User: The target is an Hsp20/alpha crystallin family protein from Actinomycetota.

Target sequence: MMERKRSGNQDSLQRMRQEADRLLLELTGADRVLRQASPVFRPHADVYFSKAANAMIVRMDLAGIDPTHIQLEAKERVLRVRGERHDPERADKVYQQMEIDYGYFERVITLPAVIEPAKAEARYENGFLEIMLPLPAPTGSRTIPVNVKESPGQAGGGADKGVAGPASSKGGEQ

Starting nanobody, numbered sequentially: EVQLVESGGGVVQPGGSLRLSCVASRIISSKYYMAWYRQTPGNQRDWLATISSDGDTRYADSVKGRFTVSRDNAKNTVYLQMNSLRPEDTALYYCRDLLFDYWGQGTLVTVSS

Here is the predicted structure of the unmutated complex.
Amino acid sequence: MMERKRSGNQDSLQRMRQEADRLLLELTGADRVLRQASPVFRPHADVYFSKAANAMIVRMDLAGIDPTHIQLEAKERVLRVRGERHDPERADKVYQQMEIDYGYFERVITLPAVIEPAKAEARYENGFLEIMLPLPAPTGSRTIPVNVKESPGQAGGGADKGVAGPASSKGGEQ
Amino acid sequence: EVQLVESGGGVVQPGGSLRLSCVASRIISSKYYMAWYRQTPGNQRDWLATISSDGDTRYADSVKGRFTVSRDNAKNTVYLQMNSLRPEDTALYYCRDLLFDYWGQGTLVTVSS
Repeated sequence: MMERKRSGNQDSLQRMRQEADRLLLELTGADRVLRQASPVFRPHADVYFSKAANAMIVRMDLAGIDPTHIQLEAKERVLRVRGERHDPERADKVYQQMEIDYGYFERVITLPAVIEPAKAEARYENGFLEIMLPLPAPTGSRTIPVNVKESPGQAGGGADKGVAGPASSKGGEQ
Repeated sequence: EVQLVESGGGVVQPGGSLRLSCVASRIISSKYYMAWYRQTPGNQRDWLATISSDGDTRYADSVKGRFTVSRDNAKNTVYLQMNSLRPEDTALYYCRDLLFDYWGQGTLVTVSS
């Protein structure tokens, strides 16, 4: 049975998240990491882009979770989901087959696009957690003047074309 | 859990206007993204307009300037105001809850003289 709560989890969890991101990057080349402090299970998740919403959407299978106890944190390219699935009255059960994961979970998802965390929203329904992560609105383009100082009396004046891209890199690193 | 019911479709002359409604049966919140789509026979549904939880709107180029999406949270309703209608706008119109992918059954709009 998982403990209900890990000690020291506010600041240490942020440090753990950063360590998990680093370890995941290292693991692309090796299967050598022990996850002693890792959650008991990692819920399955899909990530897709919605053209209609101009948003990344994360859909996570979290059947049986109390949604009021799910913790979500989002940054420009990262979503972290934490919580716990309790096995109620476990002492009253003699399992003949046990395949459902219980206990603490955490997913850190690196997104392929920059999102606007302040507009992130989530809804839990039918055992799924779905998280809307809108992309930033386009910022206004800026014309960057090219200052050409050559001879007396020559006015420099090329305006650069703006380069704007709220959906800037499609080549998001994982 | 969410049931969406569209209404307000009908027959209208070119240049006319219609206002479609989409009523949700259970949960209405400014936190929901809602969208309008339309479909002609044999084609996939085409996205038309989206209203965000904050009330921001987005439109497909084909309807921009003619269609307006809005919401009334007190009535659990999202609207599509369609102006300057054209025969090409003839279609079955759907609303969609963009999270969890709920769809209504559609309301038919026919634009003909």

All structures and binding effects here are a model's predictions, not measurements.

The first step is Asp97→Val + Leu99→His in the binder's CDR3. Asp97 forms a salt bridge with the target's Arg123, while Leu99 rests against its Ile57, Arg123, Glu130 and Met132. Is the binder improved?

Model: It appears not; predicted binding is about level, so the starting design remains the reference. Val97 loses the bridge, but in a shifted pose His99 and the binder's Lys31 backbone hydrogen-bond to Arg123, perhaps compensating.

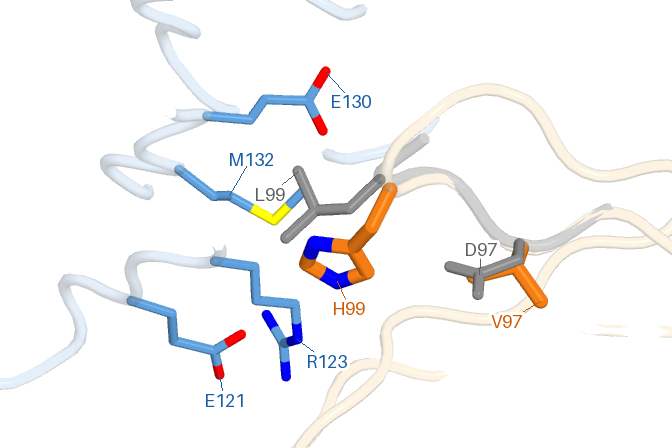
Asp97→Val + Leu99→His near the target's Arg123 and Met132, with old side chains gray, new ones orange and target residues blue. The close-ups each come from a single predicted structure, whose polar contacts are dashed; some don't hold up in repeat predictions, and the text doesn't count them.

User: Tyr32 in CDR1 leans on the target's Arg123. Verdict on Tyr32→Ser?

Model: Predicted beneficial, and it becomes the reference. Ser32 hydrogen-bonds to Arg123, whose charged tip may suit a small hydroxyl group better than a bulky ring.

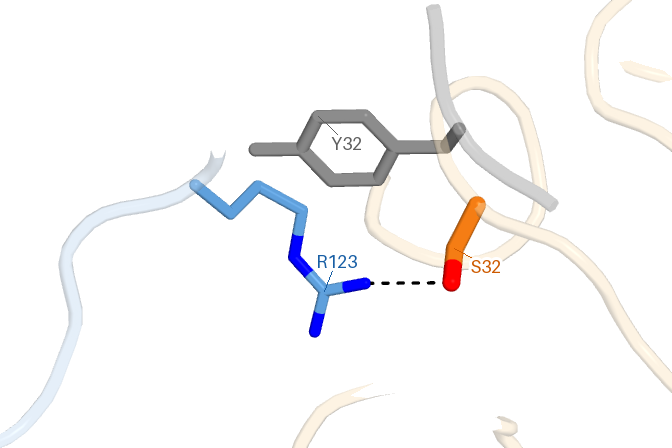
Tyr32→Ser beside the target's Arg123.

User: Tyr33 in CDR1 touches the target's Ala53 and Met132, and Leu99 also meets Met132. Can Tyr33→His + Leu99→His out-bind the reference?

Model: No, it is predicted to fall far short. The pose moves, His33 loses Ala53, and His99 trades Ile57 for a hydrogen bond to the target's Glu130. Two polar rings may cover the greasy Met132 poorly.

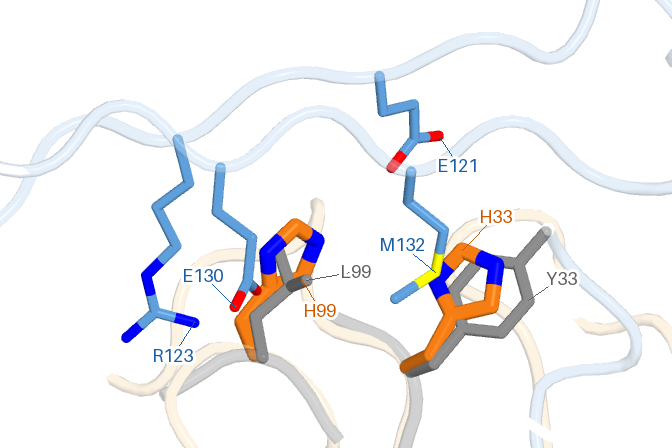
Tyr33→His + Leu99→His near the target's Glu130 and Met132.

User: In CDR3, Leu98 covers the target's Ala52 and Ala53, and Tyr102 hydrogen-bonds to its Glu125. Does Leu98→Tyr + Tyr102→Leu reduce binding?

Model: Yes, predicted binding drops sharply, with no reliable pose. Tyr98 may crowd the alanines, and Leu102 cannot supply the hydrogen bond; either could be responsible.

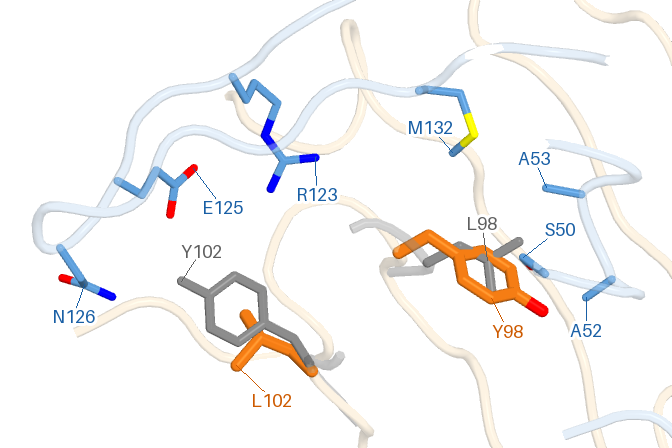
Leu98→Tyr + Tyr102→Leu laid onto the earlier pose, near the target's Ala52, Ala53 and Glu125.

User: Asp54 in CDR2 lies near the target's like-charged Glu121, and Leu99 still reaches its Ile57 and Met132. Is the binder improved by Asp54→Gly + Leu99→Phe?

Model: It appears so in the prediction, and both changes enter the reference. Gly54 only grazes Glu121. In an adjusted pose, Phe99 leaves Ile57 and spreads over the target's Glu121, Ala122, Arg123, Glu130 and Met132. Less repulsion and broader coverage of these strands may both help.

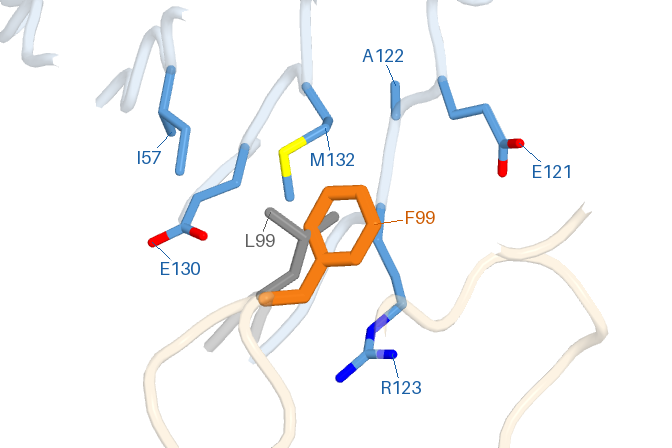
Leu99→Phe among the target's Glu121, Ala122, Arg123, Glu130 and Met132.

User: Asp97 pairs with the target's Arg123, and Tyr102 with its Glu125. Verdict on Asp97→Leu + Tyr102→His?

Model: Detrimental, by prediction. The pose shifts and His102 keeps the hydrogen bond, while Leu97 makes no lasting contact. The lost salt bridge is a suspect, although the earlier Val97 variant coped without it, possibly helped by His99.

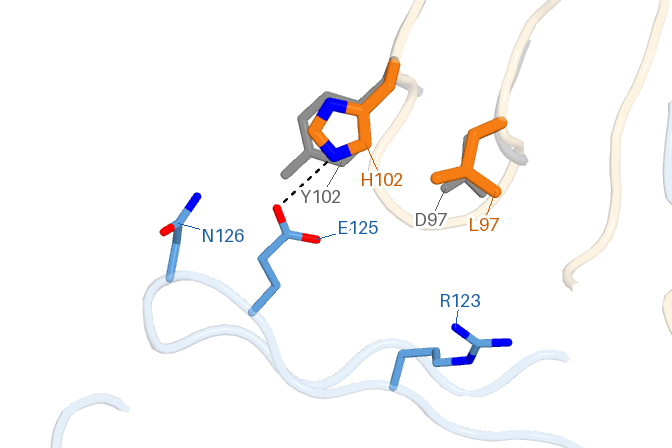
Asp97→Leu + Tyr102→His near the target's Arg123 and Glu125.

User: Tyr33 and Phe99 both lie against the target's Met132. Can Tyr33→Arg + Phe99→Asp out-bind the reference?

Model: No, it is expected to bind far worse, and no dependable pose emerges. Charges probably suit the methionine badly, and Asp99 would sit near the target's acidic Glu130.

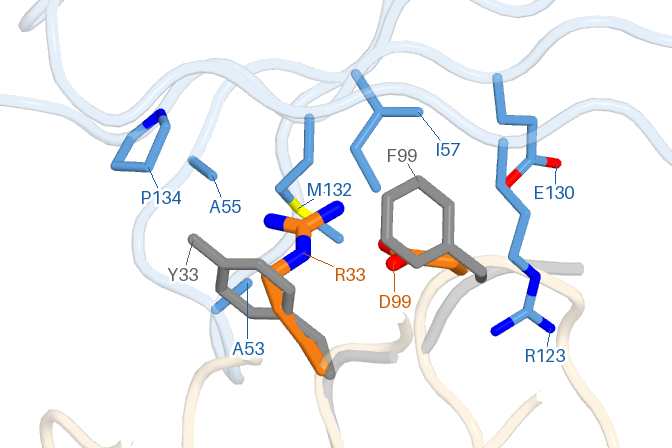
Tyr33→Arg + Phe99→Asp laid onto the earlier pose, near the target's Glu130 and Met132.

User: With those same rings on the target's Met132, does Tyr33→Phe + Phe99→Leu reduce binding?

Model: Yes, modelled binding weakens. In a shifted pose, Phe33 adds the target's Ala53 and Pro134. Leu99 regains Ile57 and makes a backbone hydrogen bond to Arg123, but leaves Glu121 and Ala122. That lost coverage may matter, as may the missing tyrosine hydroxyl.

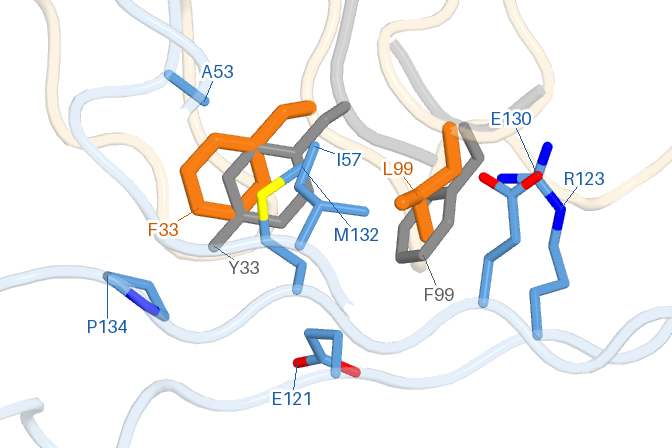
Tyr33→Phe + Phe99→Leu near the target's Ala53, Ile57, Met132 and Pro134.

User: Is the binder improved by Tyr33→Glu alone, replacing the ring that touches the target's Met132?

Model: It appears not; predicted binding worsens greatly, and the placement becomes uncertain. This isolates position 33, where a carboxylate probably suits neither Met132 nor the target's nearby Glu121.

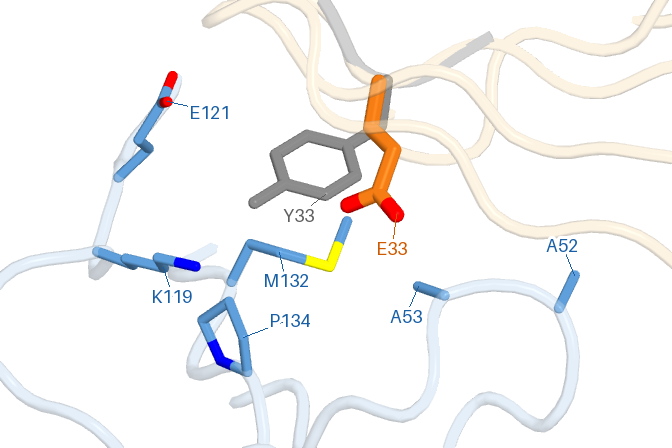
Tyr33→Glu laid onto the earlier pose, near the target's Glu121 and Met132.

User: Phe100 in CDR3 nestles among the target's Arg123, Tyr124, Glu125, Phe128 and Glu130, its backbone hydrogen-bonding to Glu130. Verdict on Phe100→Tyr?

Model: Strongly detrimental in the model, which finds no trustworthy pose. Only a hydroxyl is added, suggesting a snug site with no room or partner for it.

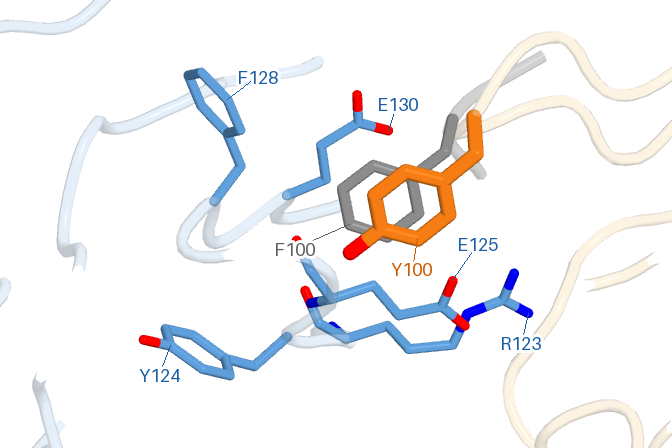
Phe100→Tyr laid onto the earlier pose, near the target's Arg123, Glu125, Phe128 and Glu130.

User: Lys31 in CDR1 brushes the target's Glu121, Ala122 and Arg123, and Phe100 fills the site just described. Can Lys31→Ile + Phe100→Ala out-bind the reference?

Model: No, it falls far short in the prediction. Ile31 makes no stable contact, and Ala100 scarcely reaches the target's Arg123 and Glu130. As the pose moves, Phe99 picks up the target's Ile131, but Tyr102 loses its bond to Glu125. Removing the ring is the likelier cause, though it is not isolated.

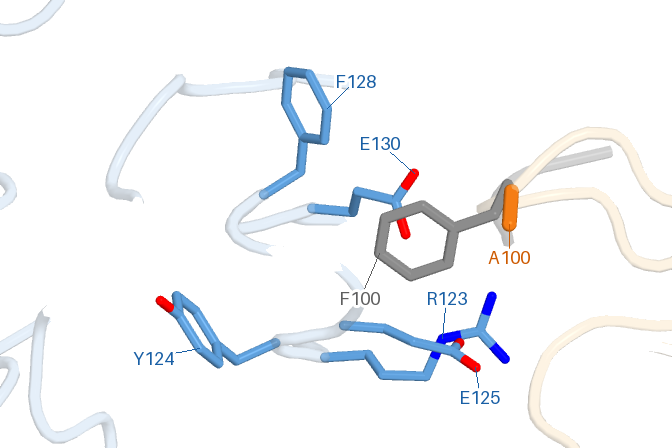
Phe100→Ala near the target's Arg123, Phe128 and Glu130.

User: Asp56 in CDR2 forms a salt bridge with the target's Lys119, and Leu98 covers its Ala52 and Ala53. Does Asp56→Asn + Leu98→Ile reduce binding?

Model: No, predicted binding holds, and the reference stays. Asn56 hardly meets Lys119, but Ile98 keeps both alanines and adds the target's Met132, while the binder's Lys31 backbone bonds to Arg123. Either the bridge matters little or these gains offset it.

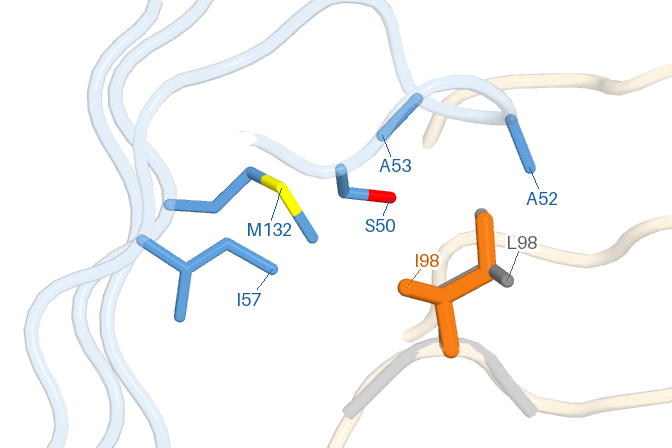
Leu98→Ile near the target's Ala52, Ala53 and Met132.

User: Tyr33 rests on the target's Met132, and Phe99 stretches from there to its Glu121. Is the binder improved by Tyr33→Val + Phe99→His?

Model: It appears not; computed binding is much weaker. Both still touch Met132 in an altered pose, and His99 hydrogen-bonds to the target's Glu130 but loses Glu121 and Ala122. That bond apparently cannot replace two large rings.

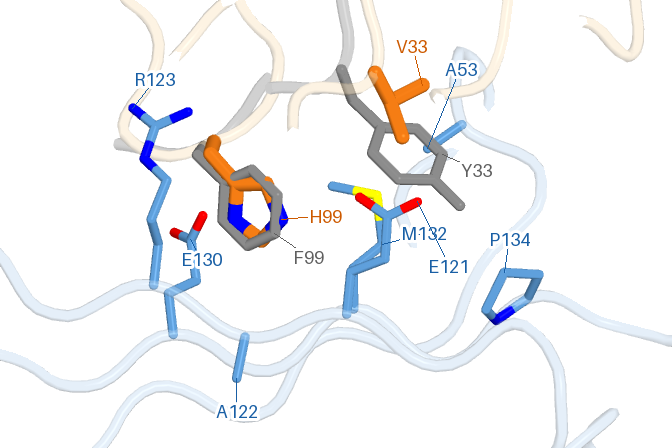
Tyr33→Val + Phe99→His near the target's Glu130 and Met132.

User: Gly54 only skims the target's Glu121. Verdict on Gly54→Phe?

Model: Predicted neutral, so glycine stays. The ring lies against the target's Lys119 and Glu121, but these flexible, charged side chains probably offer little hydrophobic reward.

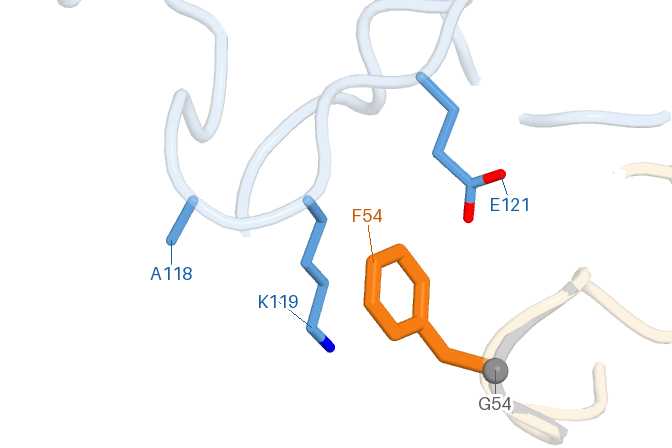
Gly54→Phe beside the target's Lys119 and Glu121.

User: Met34 in CDR1 has no steady target contact, and Ser53 in CDR2 hydrogen-bonds to the target's Glu121. Can Met34→Ile + Ser53→Gly out-bind the reference?

Model: Yes, it is predicted to, and it becomes the reference. The backbones of Gly53 and Gly54 now hydrogen-bond to Glu121, the Lys31 backbone bonds to the target's Arg123, and Asp56 settles against its Lys119. Glycine may let the loop approach more closely. Ile34 makes no steady contact, but could contribute indirectly.

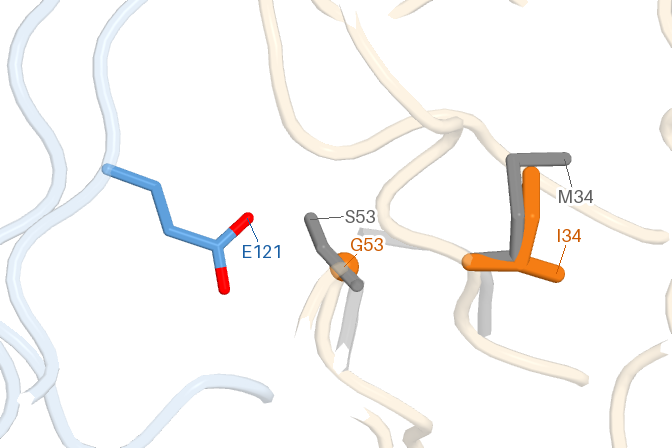
Met34→Ile + Ser53→Gly, with the target's Glu121.

User: Ser30 in CDR1 hydrogen-bonds to the target's Arg123, and the Gly53 backbone to its Glu121. Does Ser30→Thr + Gly53→Leu reduce binding?

Model: Yes, predicted binding falls. Thr30 loses its bond, and Leu53 merely leans on Glu121. The binder's Tyr33 and Gly54 also lose their hold on Glu121, and Asp56 its packing against Lys119, suggesting that leucine props the loop away.

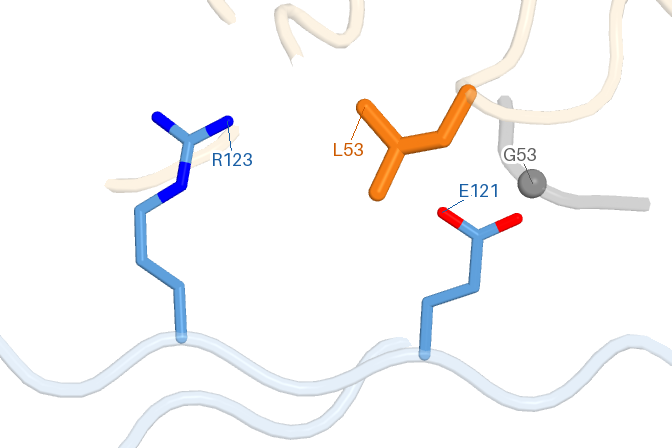
Gly53→Leu near the target's Glu121 and Arg123.

User: The Gly54 backbone bonds to the target's Glu121, while Tyr59 in CDR2 has no lasting contact. Is the binder improved by Gly54→Leu + Tyr59→His?

Model: It appears not; predicted binding barely moves, and the reference stands. Leu54 keeps the backbone bond and touches the target's Lys119 and Glu121, while His59 stays out of contact. Position 54 again seems to tolerate uncharged bulk without profiting.

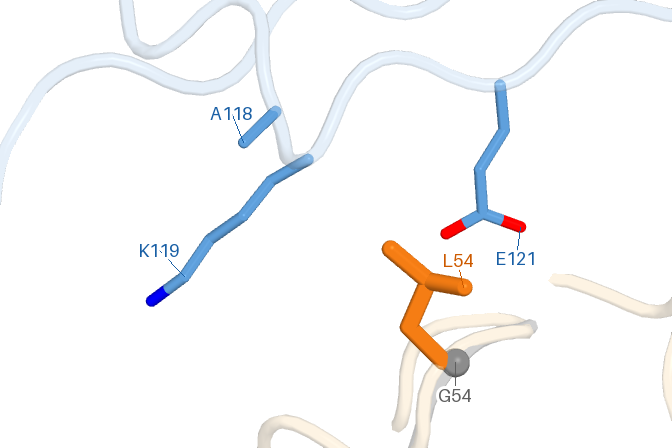
Gly54→Leu beside the target's Lys119 and Glu121.

User: Gly54 bonds to the target's Glu121, and Phe99 spans its Glu121 to Arg123, Glu130 and Met132. Verdict on Gly54→Glu + Phe99→Ile?

Model: Predicted to be severely detrimental, with no credible pose. Glu54 would restore a negative charge beside Glu121, and branched Ile99 may not cover the strands as a flat ring does. Their effects cannot be separated.

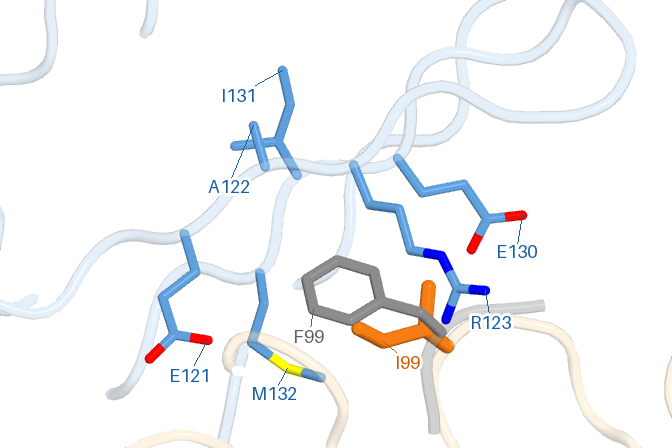
Phe99→Ile near the target's Glu121, Arg123, Glu130 and Met132.

User: Which design is best overall, and what does this target want?

Model: The best carries Tyr32→Ser + Met34→Ile + Ser53→Gly + Asp54→Gly + Leu99→Phe. It has a confidently modelled interface and is predicted to bind far better than the start.

Its sequence: EVQLVESGGGVVQPGGSLRLSCVASRIISSKSYIAWYRQTPGNQRDWLATISGGGDTRYADSVKGRFTVSRDNAKNTVYLQMNSLRPEDTALYYCRDLFFDYWGQGTLVTVSS

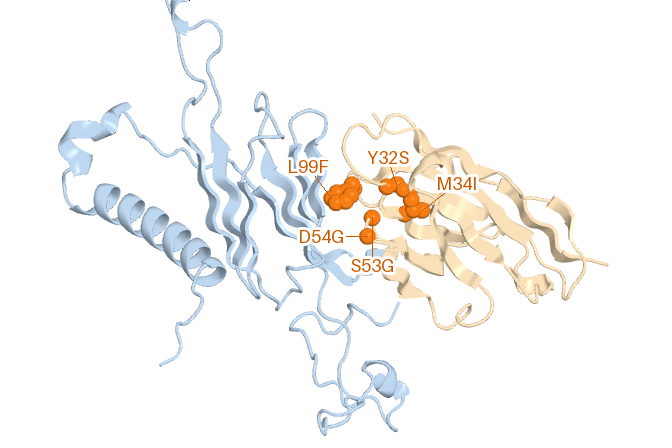
The final complex, with the target pale blue, the binder pale orange and changed side chains as orange spheres.

The predictions favor large rings over the target's strands: Phe100 beside Phe128 and Glu130, and Phe99 and Tyr33 on Met132. Single changes argue most clearly against tyrosine at 100 and glutamate at 33; the evidence for Phe99 comes from paired changes.

Around these, they favor polar partners: the binder's Ser30, Lys31 backbone and Asp97 for the target's Arg123, with small serine at 32, and Tyr102 for its Glu125. The target's Glu121 seems best served by backbone hydrogen bonds, with glycine at 53 and an uncharged residue at 54. Leucine or isoleucine at 98 suits the target's Ala52 and Ala53, on a helix also held by the binder's unaltered Trp47, Thr50 and Arg58.

The predictions disfavor charges against Met132, acids near Glu121, and probably bulk at 53 or a smaller residue at 100.